Interviewer: The target is 5-formyltetrahydrofolate cyclo-ligase from Jannaschia: MDAMTPDSFTDLKRQARKQSLDARKAATREARASAATRLWAQLRETRGVVIAGYMPKGSEVSPLTAMRALWRDNTICVPVVTAEGAPLRFREWWPGCPTEEGAFGVEIPTEGGWRVPDILIVPLVAFDAGCNRLGYGGGFYDRTLAGLANARTIGLAVEAQRLVQVPREANDRALDYVVTESGVHRRPGTE

The starting design is a 65-residue minibinder: MSLPEVIAKRKRLKRAYEKGDREELRKALAEYEKGLKAMMKAAGYPWEQADNLDPLFAEAKEILQ

Predicted starting complex, target first:
């Protein structure tokens, strides 16, 4: 029996990312729309809190429908990369707010206040039944979640991004739940 | 290279892409790639994720093939 080496763990992550990114790219417009609608439905009664969404890139499922529906009754914010290796900061967003281009071409707000989210909607490459998340490898959300212990955390994905088990390290924080077009996957012990 | 410098190189790439200027696109892509690699290494991103993190970078490379 062979023990897992650091290089084989890195290869496992690479393979998991490729599998789930390919599945995300192949997802139908209908699956993406259904997942986005379910996210809004989960949050539609929410009032008076700070909700972090994100500006979707590439084949990410978009949270914009929920963000646009909720901003009148809540404070919406989006992540801003301020430095390599730092946790994300979050800046207020509203429909039509002034933006400029940030890292990777992501539009970031230039006005509004900096916020600490009560609810954090998290993009992901892969997830599993335990709501463990695999990202792109830069660690921004992992560092950010470490500093936001009280935030409720929600992944947004299509079901095909689900793996049997996400490769993960012992100290990674699972999300509270992940919303897909197929339903809501809840972290064990979360209700 | 600082984050603002990398962002500026990306803006050059985007403009070249929008104009359809292949010679400028090649030059801008080469400069942006240097900054993107440095930024991704400092942040801990595997380089193979560059195309997924930045679809414009991926598209520019495809156009110039």
């Amino acid at each position: 029996m062979d023990a897992m080496t650091p290089d084989s763990f890195t290869d496992l992550k690479r393979q998991a990312r490729k599998q789930s990114l390919d599945a995300r790219k192949a997802a139908t417009r209908e699956a993406r729309a259904s997942a986005a609608t379910r996210l809004w439905a989960q949050l539609r009664e929410t009032r008076g809190v700070v909700i972090a969404g994100y500006m979707p890139k590439g084949s990410e499922v978009s949270p914009l429908t929920a963000m646009r529906a909720l901003w009148r009754d809540n404070t919406i914010c989006v992540p801003v990369v301020t430095a390599e290796g730092a946790p994300l900061r979050f800046r207020e967003w509203w429909p039509g707010c002034p933006t400029e281009e940030g890292a990777f071409g992501v539009e970031i707000p230039t006005e509004g206040g900096w916020r600490v989210p009560d609810i954090l909607i998290v993009p992901l490459v892969a997830f599993d039944a335990g709501c463990n998340r695999l990202g792109y490898g830069g660690g921004f959300y992992d560092r950010t979640l470490a500093g936001l212990a009280n935030a409720r955390t929600i992944g947004l994905a299509v079901e095909a991004q689900r793996l049997v088990q996400v490769p993960r390290e012992a100290n990674d924080r699972a999300l509270d739940y992940v919303v897909t077009e197929s339903g809501v996957h809840r972290r064990p012990g979360t209700e | 290279m600082s984050l603002p410098e990398v962002i500026a190189k990306r803006k050059r790439l985007k403009r070249a892409y929008e104009k359809g200027d292949r010679e400028e696109l090649r030059k801008a892509l080469a400069e942006y790639e240097k900054g993107l690699k440095a930024m991704m290494k400092a942040a801990g991103y595997p380089w193979e994720q560059a195309d997924n993190l930045d679809p414009l970078f991926a598209e520019a490379k495809e156009i110039l093939q």

Where does it sit?

Designer: Its first two helices lie against the target's stretch from E101 to G105, with helix 2 also reaching E84 and F140. The following loop and helix 3 cover the target's Y136 to G138 and extend to R14, R17, L21 and K25. All structures and outcomes here are computed, and none is confirmed by experiment.

Interviewer: In the first trial, is the binder's K14→R variant worse at binding than the starting design?

Designer: No, they're predicted to be comparable. The lysine in helix 1 only grazes the target's E101, whereas arginine forms a salt bridge with it. The binder's R10 also gains packing against E101, while its L3 loses the target's A103. With no net benefit, the starting design remains the running best.

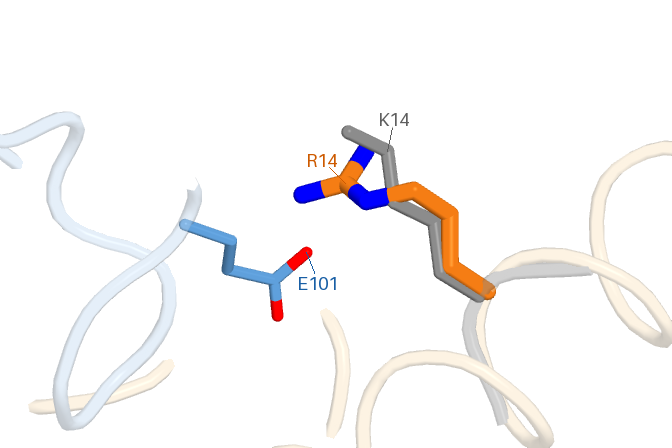
K14→R beside the target's E101, with the old side chain gray, the new one orange and the target blue. In every panel, a dashed line is a polar contact in that particular model; the description keeps to bonds found in a majority of the models.

Interviewer: Does L36→K show enhanced affinity over the running best?

Designer: No, predicted affinity is greatly diminished. L36, in helix 2, rests against the target's F104, and with lysine there the binder can't be placed reliably. Burying a charge in that hydrophobic contact is probably costly.

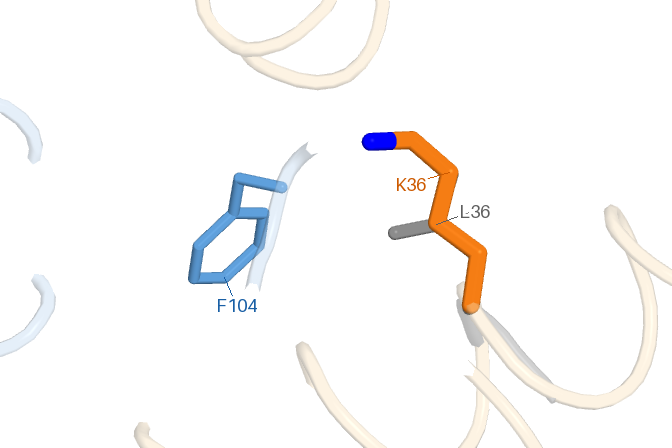
L36→K with the target's F104.

Interviewer: Would you keep D54→R or drop it?

Designer: Drop it; modelled binding suffers badly. D54, in the loop after helix 3, also lies against the target's F104. Arginine is longer and reverses the charge, but the variant has no dependable pose, so the contacts can't tell us which difference matters.

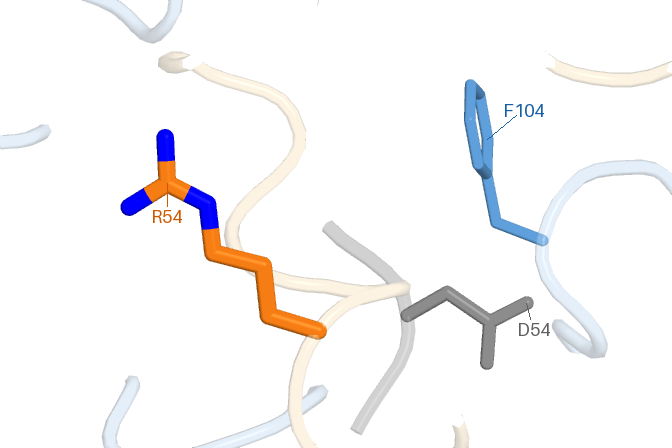
D54→R laid onto the earlier design's pose, beside the target's F104.

Interviewer: True or false: N52→A strengthens binding to the target.

Designer: True, predicted binding improves. In helix 3, asparagine touches the target's L21 and Y136 and hydrogen-bonds to its K25. Alanine gives up that bond but keeps the packing. A small, nonpolar residue that favors helices plausibly suits this spot better. The variant becomes the running best.

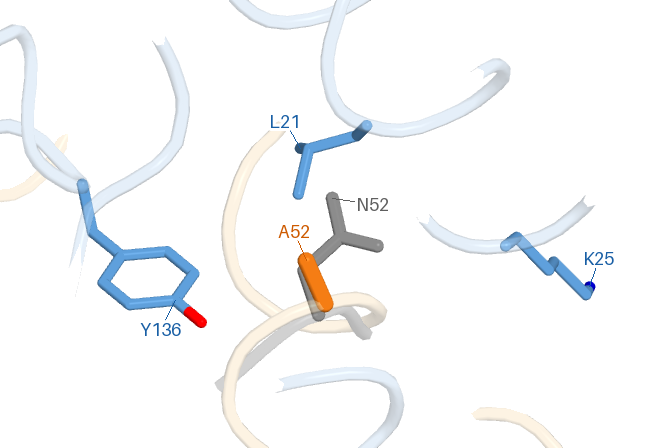
N52→A among the target's L21, K25 and Y136.

Interviewer: Is Y45→T worse at binding than the running best?

Designer: Yes, it's predicted to be worse. From the loop after helix 2, tyrosine spreads across the target's F104, Y136, G137, G138 and F140. Threonine only brushes Y136 to G138 and seems too short to fill the space. New contacts elsewhere, including the binder's Q49 against the target's Y136, don't compensate.

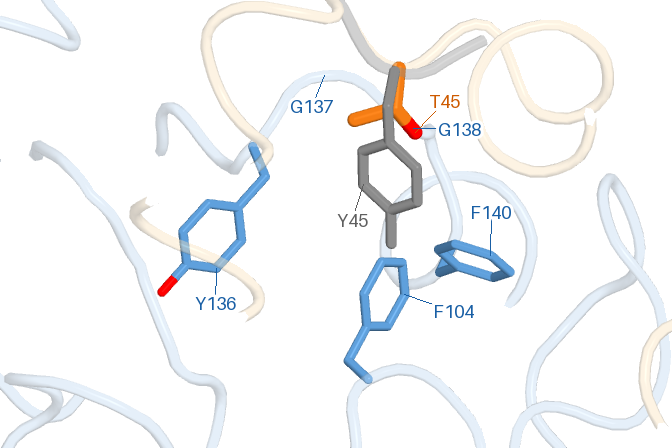
Y45→T with the target's F104, Y136, G137, G138 and F140.

Interviewer: Does L3→W enhance affinity?

Designer: No, the expected affinity is comparable. Leucine in helix 1 meets the target's A103, and the larger tryptophan reaches V81 too. The binder's K14 gains a salt bridge to the target's E101, but its K11 and A42 lose contact with E101 and E84 respectively. Gains and losses may cancel, and leucine stays.

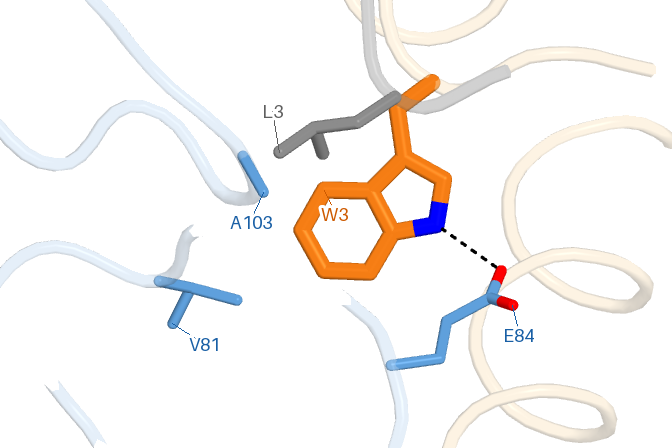
L3→W near the target's V81, E84 and A103.

Interviewer: Keep or drop K11→Y?

Designer: Drop it; binding suffers in the prediction. Both side chains reach from helix 1 to the target's E101, and the variant even adds a salt bridge from the binder's K14, so the contacts don't explain the loss. Perhaps a positive charge at position 11 is useful near that glutamate.

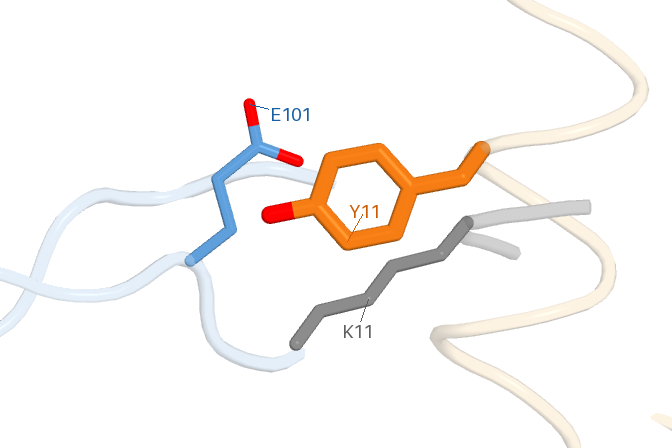
K11→Y beside the target's E101.

Interviewer: True or false: L36→F strengthens binding.

Designer: False; computed binding gets far weaker. Leucine's contact with the target's F104 gives way to a complex with no trustworthy arrangement. Since both lysine and the hydrophobic phenylalanine fare badly, I infer that this position needs leucine's shape as well as its nonpolar character.

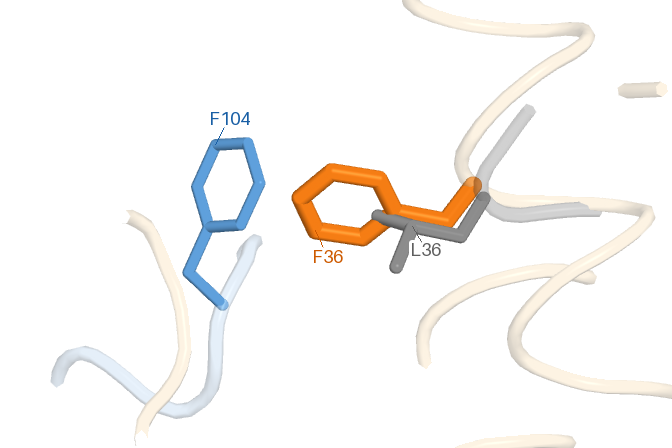
L36→F laid onto the earlier design's pose, beside the target's F104.

Interviewer: Is A43→F worse at binding than the running best?

Designer: No, it's predicted to be better. Alanine in helix 2 touches only the target's F140. Phenylalanine keeps that contact and extends to V81 and E84, apparently filling room that a methyl group leaves empty. This replacement joins N52→A in the running best.

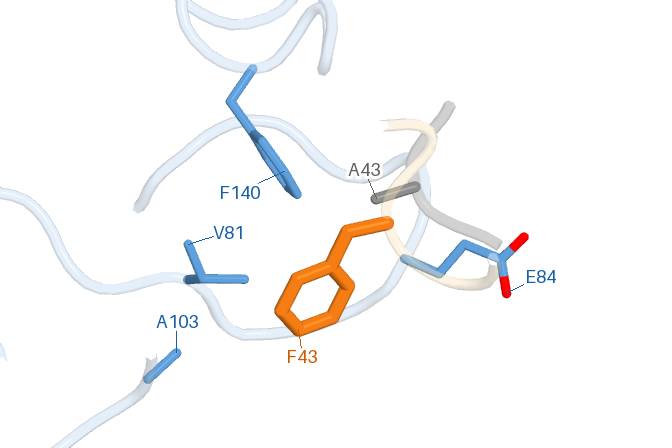
A43→F among the target's V81, E84, A103 and F140.

Interviewer: Does A8→E show enhanced affinity over that design?

Designer: No, modelled affinity is comparable. Neither alanine nor glutamate makes lasting contact with the target from this part of helix 1, which probably explains why the added charge matters so little. Alanine stays.

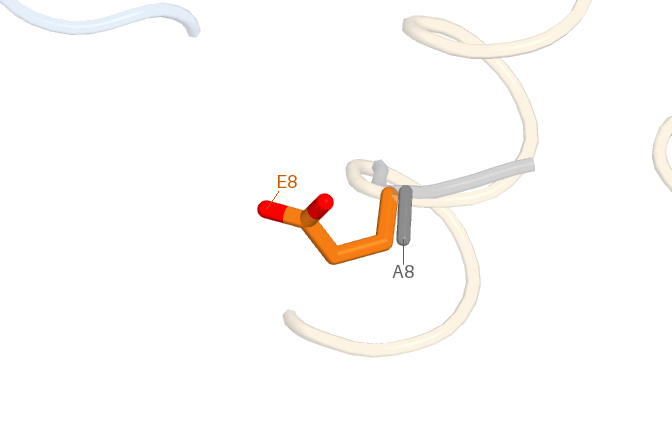
A8→E, with no target residue close enough to be drawn.

Interviewer: Would you keep A52→G or drop it?

Designer: Drop it; predicted binding falls sharply. Alanine nestles against the target's L21 and Y136, while glycine loses L21 and merely skims G58 and Y136. Glycine also tends to loosen helices. Asparagine and alanine both supply the packing and both fare better, suggesting that the position needs at least a methyl group.

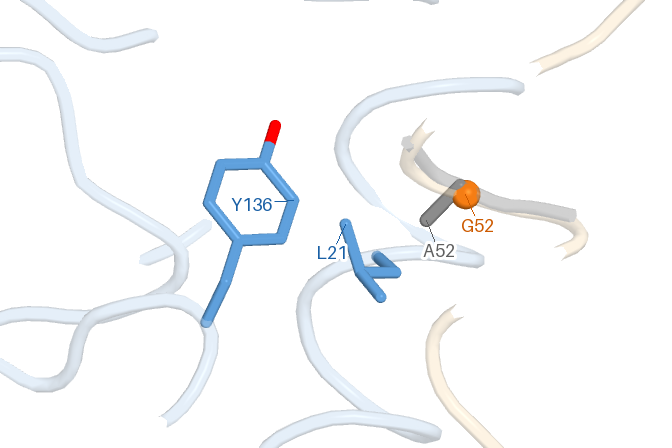
A52→G with the target's L21 and Y136.

Interviewer: True or false: Y45→W strengthens binding.

Designer: False; binding is expected to weaken. Tryptophan retains the target's F104, Y136, G138 and F140 but loses G137, while the binder's F43 picks up the target's A83. With both a smaller and a larger replacement falling short, tyrosine appears to match the contour of this glycine-rich loop more closely.

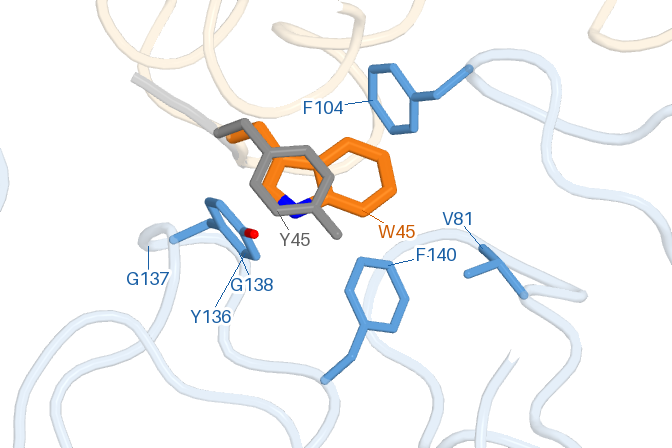
Y45→W among the target's V81, F104, Y136, G137, G138 and F140.

Interviewer: Is M40→A worse at binding than the running best?

Designer: Yes, worse in the prediction. Methionine reaches from helix 2 to the target's F104, whereas alanine holds no steady contact. The binder's M39 also loses the target's A103, and its Y45 loses Y136, despite some gains along helix 1. Methionine may therefore support its neighbors as well as covering F104.

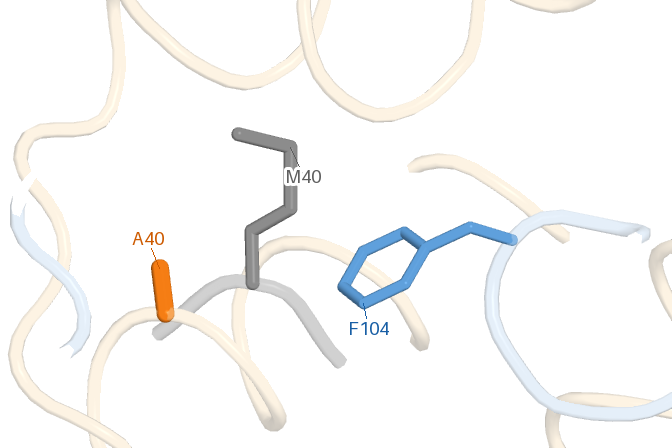
M40→A beside the target's F104.

Interviewer: Does R10→M show enhanced affinity?

Designer: No, computed affinity is diminished. Arginine in helix 1 forms a salt bridge with the target's E101 and lies against F104 and G105. Methionine still touches E101 and G105 but loses both the bridge and F104, and either loss could matter. Meanwhile, the binder's K14 pairs with E101 and its K11 loses contact there.

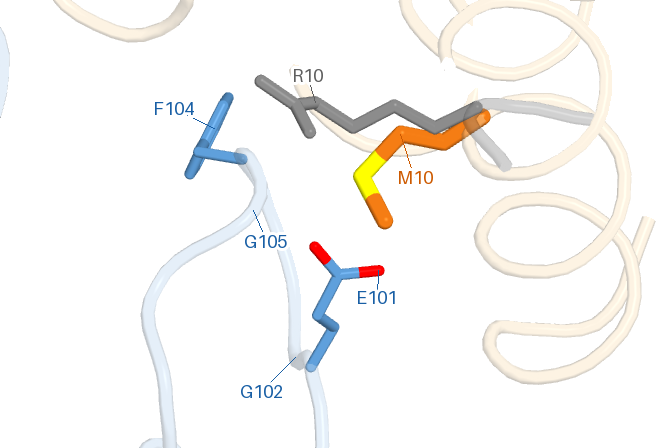
R10→M with the target's E101, G102, F104 and G105.

Interviewer: Keep or drop R10→W?

Designer: Either way; predicted binding hardly shifts, so arginine stays. Tryptophan also gives up the salt bridge, but it touches the target's E101, F104 and G105. The binder's K14 bridges to E101 here just as in the methionine variant. The comparison suggests that reaching F104 matters more at position 10 than carrying a charge.

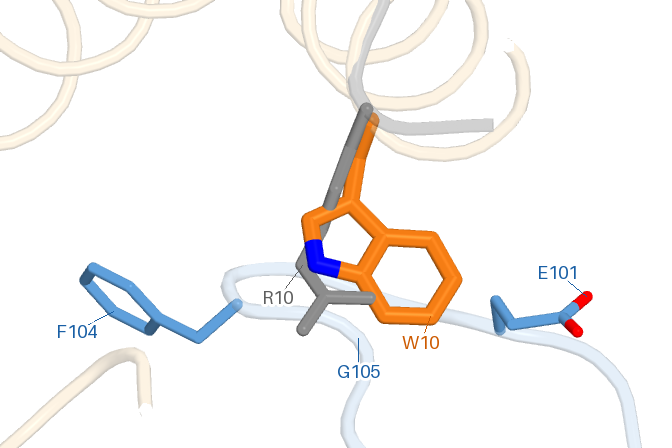
R10→W with the target's E101, F104 and G105.

Interviewer: Which design is best overall?

Designer: The A43→F/N52→A variant, which is predicted to bind far better than the start and has a confidently modelled interface: MSLPEVIAKRKRLKRAYEKGDREELRKALAEYEKGLKAMMKAFGYPWEQADALDPLFAEAKEILQ

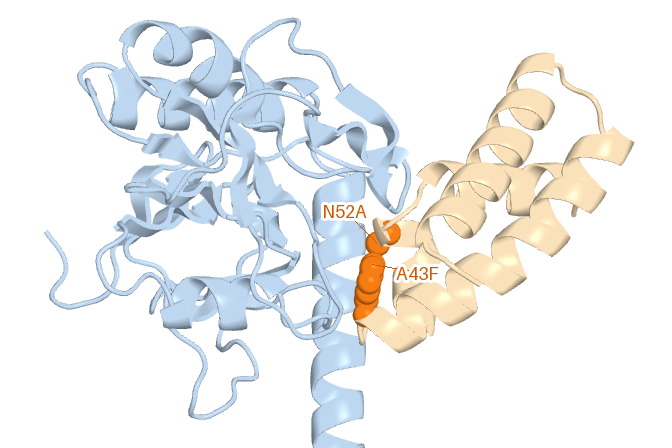
The whole final complex, with the target pale blue, the binder pale orange and the side chains of A43→F/N52→A as orange spheres.

Interviewer: What does this target want from a binder?

Designer: The predictions favor close packing around the target's F104, supplied by the binder's R10, L36, M39, M40, Y45, L53 and D54. Among the residues tried, that means leucine at 36, methionine at 40, aspartate at 54, and arginine or tryptophan at 10. Tyrosine at 45 links this patch to the target's Y136 to F140. On either side, the predictions favor phenylalanine at 43, reaching the target's V81, E84 and F140, and alanine at 52, against its L21 and Y136.

They argue most strongly against lysine or phenylalanine at 36, arginine at 54 and glycine at 52. They also disfavor shortening M40, resizing Y45, or putting methionine at 10 or tyrosine at 11. An extra salt bridge from position 14 or more bulk at 3 brings no predicted gain, so the fit of each side chain appears to count for more than simply adding contacts.